# Shaping a minibinder against a ribosomal RNA methyltransferase

We start with a helical minibinder of 88 residues, which lays its second and third helices against ribosomal RNA large subunit methyltransferase H from Schleiferiaceae. Everything here is computed: the complexes are models, and the binding outcomes are predictions drawn from them.

Here is the target: MKISLLTIGKSNISYVNEAETYYLPRLRHYTRFEYLKQEPKKVANADITSVQKAEMELILRESEGSDCLILFDERGKLLSSRELAALIGQLQNNSVRHSLWVIGGAYGFHSDLYSKAKKIISLSKLTFSHQLVRVIVLEQFYRAFTILHNHPYHHD

And here is the starting design: GDRSRFIRALARLLEELAERMDDPDHFIFFRILIRAARDNARDGSEDAEQAAEFMANVFRERFGGNGDEASRFIDAFERALERHRRRR

Predicted starting complex, target first:
């Protein structure tokens, strides 16, 4: 299964860059992992809903080539590391060829996007900025793959 | 400021705990989180507290079932984090 992780918004933050440099090669060892950093074209009206709508249109265009859309959102179903690993395994067993996983921008997702996602998940009860959440998601993907392959990293 | 000193003290505590790690993957993850906490403390961002609290949760998951020493480190870190919150 190909996994694409789409992040909305630019990032040039040194701790995020360090996480990307460390985790992306390791993830690509386990699976076909694509990491996308994108932002919509500037909108004439900069209100929150207009930004969210432009971001949703970008997400939906990117999802046209995928078999399922999964959103990271603090209000989603909270998953443990083993539950995330199980979800990835279930997608593989259900013949999903390409999954698109999305970290939203600073304003969160447009309300219409939630009904188009197969799952809406959270990896922590904590509320993170869209920058720090990138570090968390990359590490949690790595941890999930170490669980799936019985590699010594995750401890119960 | 007081927030900056608090976050630097937490980062030093976490660096001391991370030196006990033989697992390079966990060491790198804690180092990244320590950098996140330090960088966000300089900017006054709420991400500094979120990074610190996430580190406590990771420590609890990693060490919470391994006996009294791990519990003592987790308790000390959580007390330091709560003292920071009270000064706000």
């Amino acid at each position: 299964m190909k996994i694409s992780l789409l992040t909305i918004g630019k990032s040039n933050i040194s701790y995020v860059n360090e996480a990307e440099t460390y985790y992306l090669p390791r993830l690509r060892h386990y699976t076909r992992f694509e990491y996308l950093k994108q932002e919509p074209k500037k909108v004439a009206n900069a209100d929150i809903t207009s930004v969210q709508k432009a971001e949703m249109e970008l997400i939906l265009r990117e999802s046209e080539g995928s078999d399922c859309l999964i959103l990271f959102d603090e209000r989603g179903k909270l998953l443990s590391s083993r539950e995330l690993a199980a979800l990835i395994g279930q997608l593989q067993n259900n013949s999903v060829r390409h999954s698109l996983w999305v970290i939203g921008g600073a304003y969160g997702f447009h309300s219409d996007l939630y009904s188009k996602a197969k799952k809406i998940i959270s990896l922590s009860k904590l509320t993170f900025s869209h920058q720090l959440v990138r570090v968390i998601v990359l590490e949690q993907f790595y941890r999930a793959f170490t669980i799936l392959h019985n590699h010594p990293y995750h401890h119960d | 400021g007081d927030r900056s000193r608090f976050i630097r003290a937490l980062a030093r505590l976490l660096e001391e705990l991370a030196e006990r790690m033989d697992d390079p993957d966990h060491f790198i993850f804690f180092r990244i989180l320590i950098r996140a906490a330090r960088d966000n403390a300089r900017d006054g961002s709420e991400d500094a507290e979120q990074a610190a609290e996430f580190m406590a949760n990771v420590f609890r998951e990693r060490f919470g079932g391994n006996g009294d020493e791990a519990s003592r480190f987790i308790d000390a870190f959580e007390r330091a984090l709560e003292r920071h919150r009270r000064r706000r």

The binder's helix 2 runs along target residues Y15, E18 and Y22, and also reaches V135, E139 and Y153. Its helix 3 covers the target loop from L126 to S129 and nearby I136. Each variant is built on the running best and compared with it.

## D47A

We begin in helix 3, where the binder's D47 hydrogen-bonds to both the backbone and side chain of target S129. Upon the D47A replacement, the complex is predicted to form less readily.

The model cannot place this variant reliably. Alanine has no side-chain acceptor, so the likely cost is the link to S129. We keep the starting design.

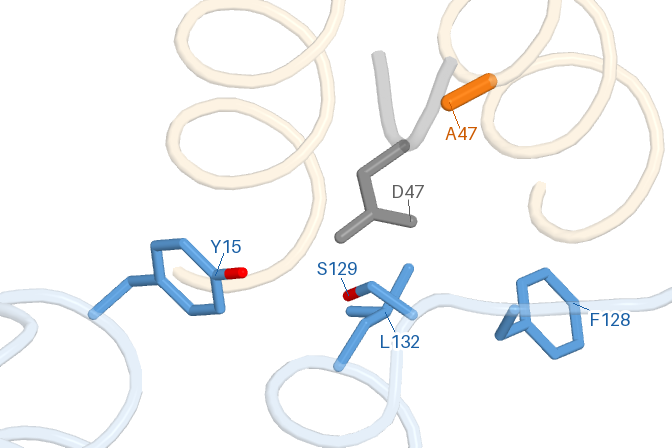
D47A near target F128, S129 and L132, with the old side chain in gray, the new one in orange and target residues in blue. Only one of the repeated predictions is pictured each time, with dashes for its possible hydrogen bonds; the text goes by what most predictions agree on, which may be fewer bonds.

## A51I

One turn along, the binder's A51 only grazes target L132. In the A51I variant, predicted recognition of the target is improved.

Isoleucine rests against L132, and binder R62 gains a salt bridge to target E139. The larger hydrocarbon probably fills space that alanine left empty. This becomes the running best.

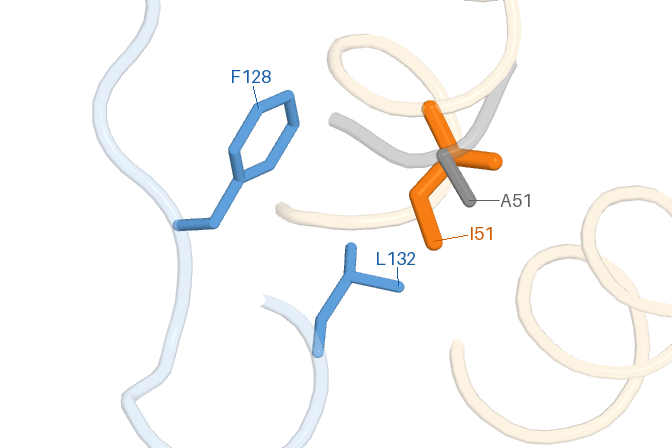
A51I beside target F128 and L132.

## I51M

Now the binder's I51, lying against target L132, becomes methionine. The predicted result for I51M, set against the running best, is far worse.

Methionine still meets L132, so the contacts alone don't explain the drop. Perhaps a compact, branched side chain fits better than a long, flexible one. Isoleucine stays.

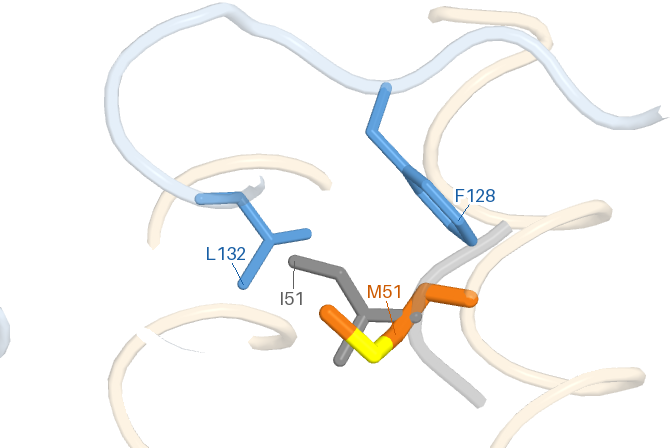
I51M beside target F128 and L132.

## F29M, R31K, R35G and I51T

Here the binder's F29 leans on target E139, its R31 and R35 form salt bridges with target E18, and its I51 meets target L132. For the variant replacing all four, predicted binding deteriorates sharply.

No dependable arrangement emerges. An aromatic ring and a positive charge are gone, glycine may loosen the helix, and threonine is less hydrophobic than isoleucine. We cannot single out a cause, and we keep none of these replacements.

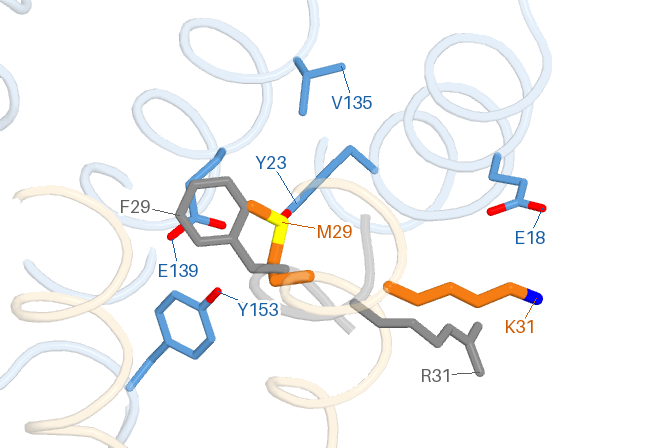
F29M and R31K, with target E18, V135 and E139.

## D47E

Let's talk about D47E. In the running best, the binder's D47 makes only glancing contact with target S129. The replacement is predicted to help binding.

Glutamate hydrogen-bonds to the backbone and side chain of S129 and lies against target F128 and L132. Its extra methylene seems to supply the reach, while keeping the acceptor that alanine lacked. We carry E47 forward.

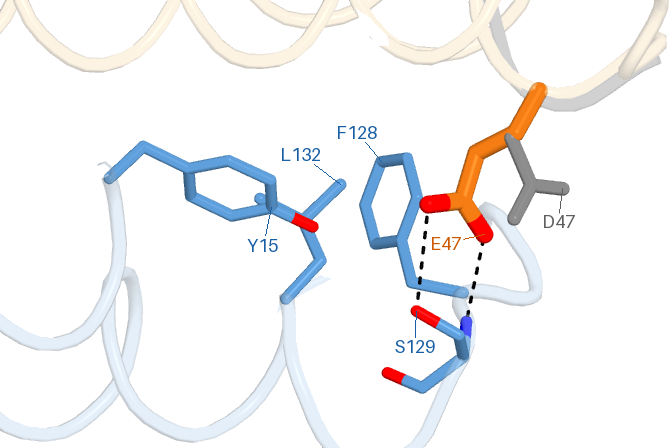
D47E near target F128, S129 and L132.

## F29M and A36E

In helix 2, the binder's F29 sits against target E139, and its A36 against target Y15. What F29M with A36E does to predicted binding is reduce it greatly.

The binder's position becomes uncertain. Glutamate may crowd Y15, or methionine may be a poor substitute for the ring. F29M has figured in both of these large multi-residue losses, but never alone. We drop the pair.

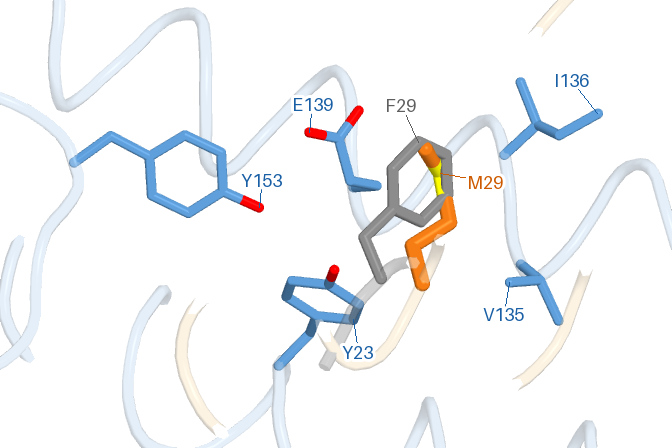
F29M near target V135, I136 and E139.

## I34L

The binder's I34 is also in helix 2, but has no lasting contact with the target. Upon I34L, the modelled complex forms about as readily.

Leucine doesn't engage the target either, which is probably why this conservative swap matters little. We keep I34.

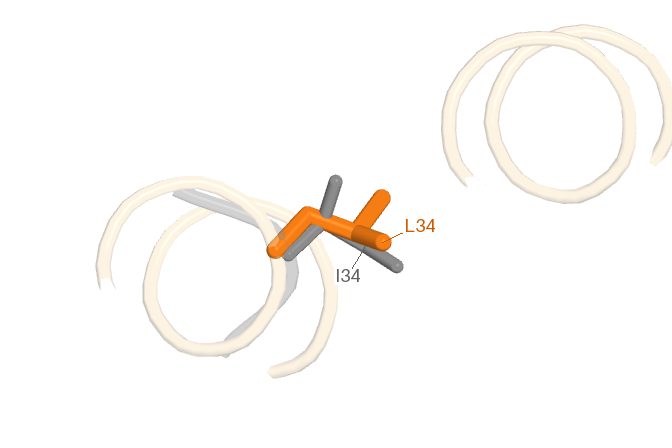
I34L, with no target residue close enough to draw.

## D23N and F29W

The binder's D23, in a loop, lies against target Y153, while its F29 meets target E139. In the D23N and F29W variant, predicted recognition is far poorer than in the running best.

Yet contacts appear. N23 hydrogen-bonds to the backbone of target P152, binder H26 bonds to that of Y153, and W29 touches target V135 as well as E139. These don't account for the loss, though tryptophan may simply be too bulky. We set this variant aside.

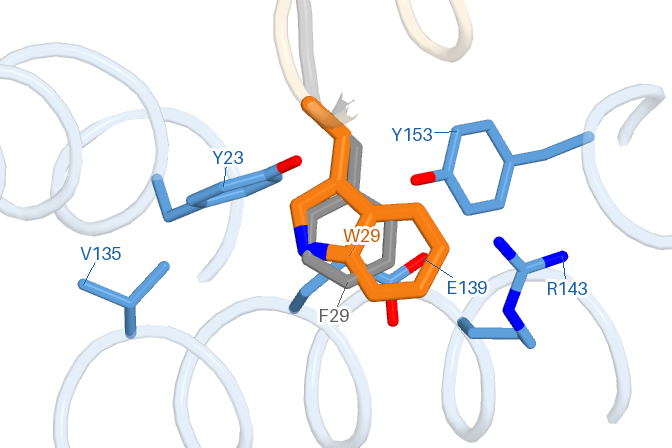
F29W near target V135, E139 and Y153.

## D23N and N40K

Again we replace the binder's D23, beside target Y153, this time along with N40, which skims target Y15. Against the running best, the prediction for D23N with N40K comes out better.

Both new residues touch only lightly: N23 at target H155, and K40 at target Y15 and S129. Elsewhere, binder H26 bonds to the Y153 backbone and meets H155, and binder F29 reaches target V135. Meanwhile binder D25 loses target Y142, and binder R31 loses its salt bridge to target E18.

The gain may come from helix 2 settling differently, and we keep both replacements without crediting either. Since D23N is tolerated here, F29W looks the likelier cause of the previous loss.

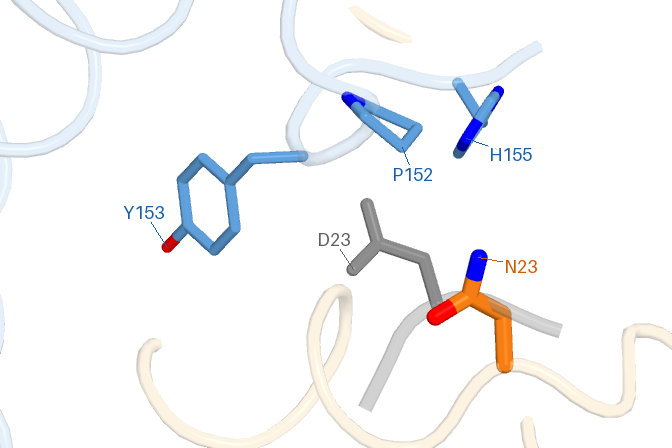
D23N near target P152, Y153 and H155.

## F54Y

The binder's F54 nestles against target S124, F128 and I136. For the F54Y variant, predicted binding persists essentially unchanged.

Tyrosine keeps those neighbors, although binder H26 slips off target H155. The ring seems to do the work, with little added by the hydroxyl. F54 stays.

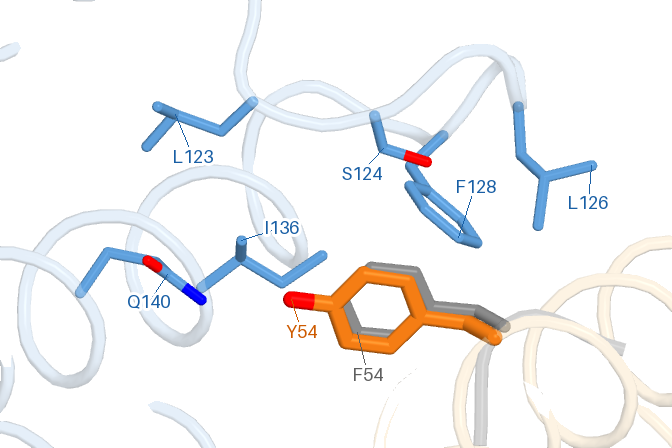
F54Y among target S124, F128, I136 and Q140.

## H26N

Let's talk about H26N. The binder's H26 bonds to the backbone of target Y153 and lies against Y153 and H155. The replacement makes little difference to predicted binding.

Asparagine bonds to the backbone of target H154 instead, and binder F63 picks up H155. This looks like an even trade, and we retain H26.

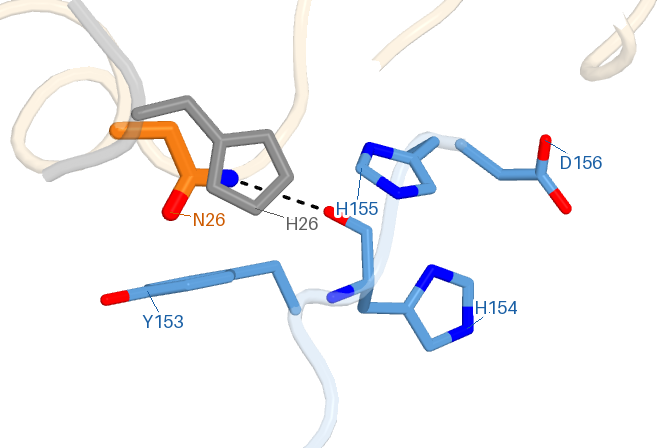
H26N beside target Y153, H154 and H155.

## N66Q

The binder's N66 sits in a loop, with no persistent target contact. What N66Q does to predicted binding is essentially nothing.

Glutamine just brushes target H155, presumably too lightly to matter. The running best stands.

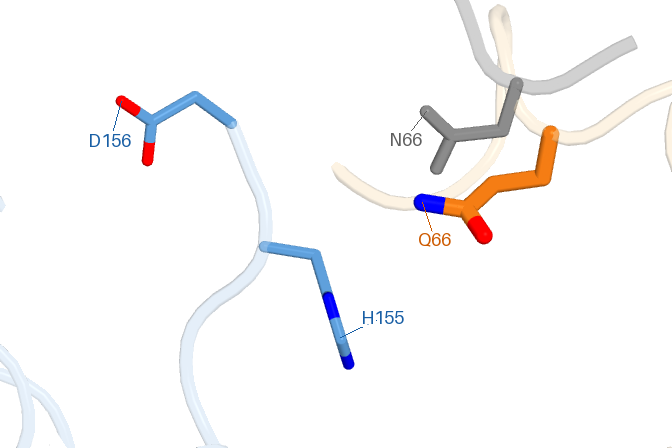
N66Q near target H155 and D156.

## R35K and Q50R

The binder's R35 lies against target Y15 and forms a salt bridge with target E18. Its Q50 only skirts target L126, T127 and F128. Upon R35K and Q50R together, the complex is predicted to form more readily.

Lysine gives up Y15 but keeps the salt bridge, while R50 hydrogen-bonds to the T127 backbone. A firmer hold on that loop is a plausible reason, though neither replacement is tested alone. Both go forward.

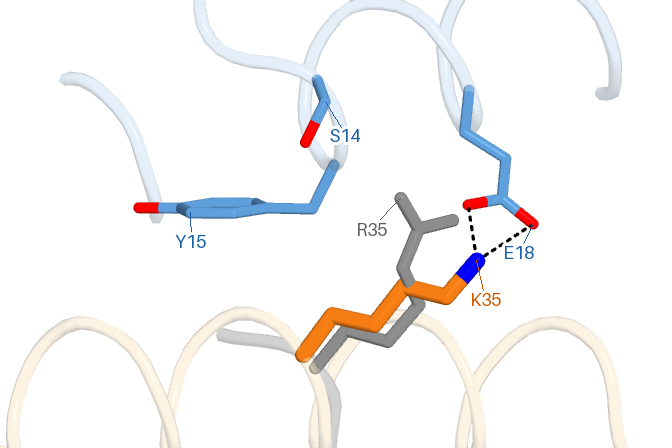
R35K beside target S14, Y15 and E18.

## H26Q, I28V, D39V and R50N

The binder's H26 now bonds to the backbones of target Y153 and H155, and rests on Y153. Its I28 meets target Y22, its D39 meets target Y15, and its R50 bonds to the target's T127 backbone. In the variant replacing all four, predicted recognition is improved over the running best.

Q26 keeps both kinds of contact with Y153, V28 stays on Y22, and V39 stays on Y15. N50 preserves the T127 bond and adds contact with target F128. Binder K35 also settles against target E18, and binder E47 against target L132.

Valine may suit the Y15 ring better than a carboxylate does, and asparagine may fit the loop more snugly, but the credit belongs to the group. We adopt all four.

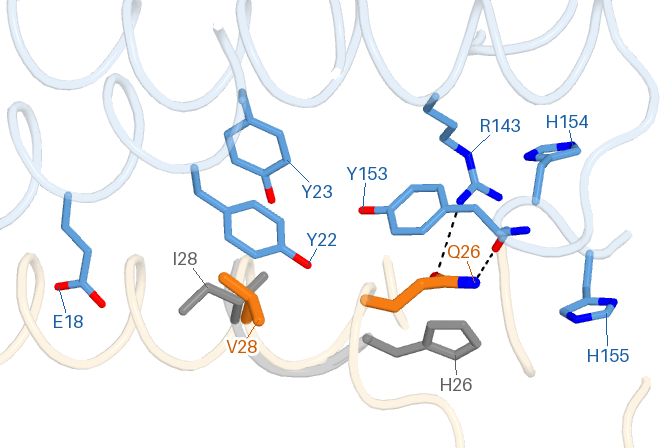
H26Q and I28V near target Y22, Y153 and H155.

## F54Y and D75A

We return to the binder's F54, against target S124, F128 and I136, and also replace D75 in helix 4, which has no regular target contact. The predicted result for F54Y with D75A is about equivalent to the running best.

Y54 keeps the ring's contacts and adds a hydrogen bond to target Q140, but binder F29 loses target I136. These changes may offset each other. A75 stays clear of the target, and we keep neither replacement.

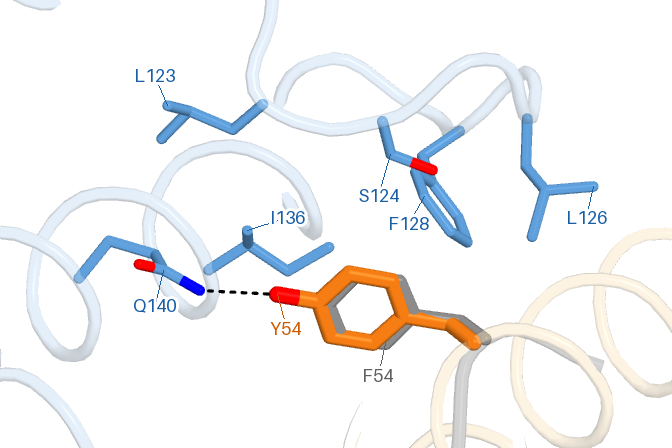
F54Y with target F128, I136 and Q140.

## E16R and F54Y

The binder's E16, in helix 1, makes no sustained target contact, while its F54 still meets target S124, F128 and I136. For the E16R and F54Y variant, binding is predicted to stay about the same.

R16 finds no steady partner on the target. Again Y54 bonds to target Q140 while binder F29 loses I136, so an extra hydrogen bond need not bring a net gain. We keep neither replacement.

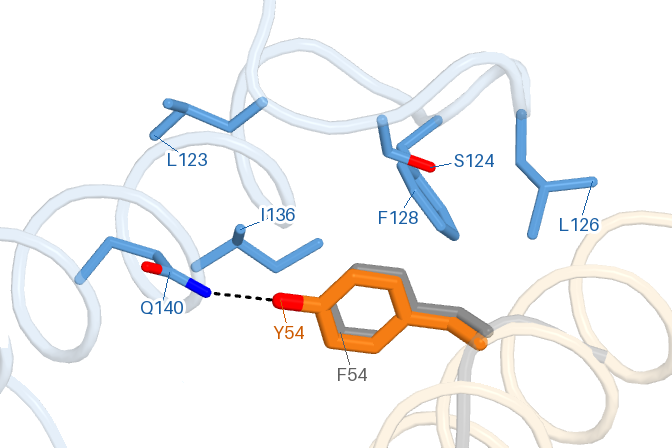
F54Y with target S124, I136 and Q140.

## What this target wants

The best design overall carries D23N, H26Q, I28V, R35K, D39V, N40K, D47E, Q50N and A51I. It is predicted to bind far better than the start, with a confidently modelled interface.

Here is its sequence: GDRSRFIRALARLLEELAERMDNPDQFVFFRILIKAARVKARDGSEEAENIAEFMANVFRERFGGNGDEASRFIDAFERALERHRRRR

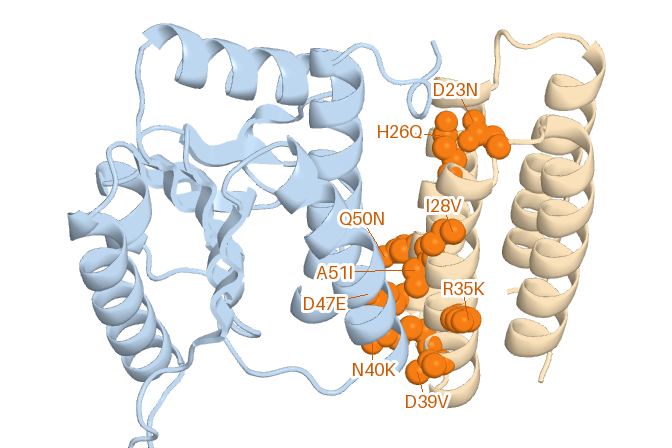
The final complex, with the target in pale blue, the binder in pale orange and side chains that differ from the start as orange spheres.

On helix 3, the predictions favor hydrophobic cover for target F128, L132 and I136: isoleucine at binder position 51 and an aromatic ring at 54, either phenylalanine or tyrosine. Beside these, they favor polar groups that reach the target's loop, with glutamate at 47 for S129 and a hydrogen-bonding residue at 50 for the T127 backbone.

On helix 2, the favored design keeps phenylalanine at 29 against target V135, I136 and E139. Small or branched hydrophobic residues at 28, 32, 36 and 39 line target Y22 and Y15, and polar residues at 25 and 26 bond to target Y22 and the Y153 backbone. Positive charges meet the target's acids, with binder K35 at E18 and, from helix 3, binder R62 at E139.

The predictions argue against alanine at binder position 47 and methionine at 51. They also caution against replacing F29, though it is only ever changed alongside other residues. Replacements away from the interface offer little predicted gain.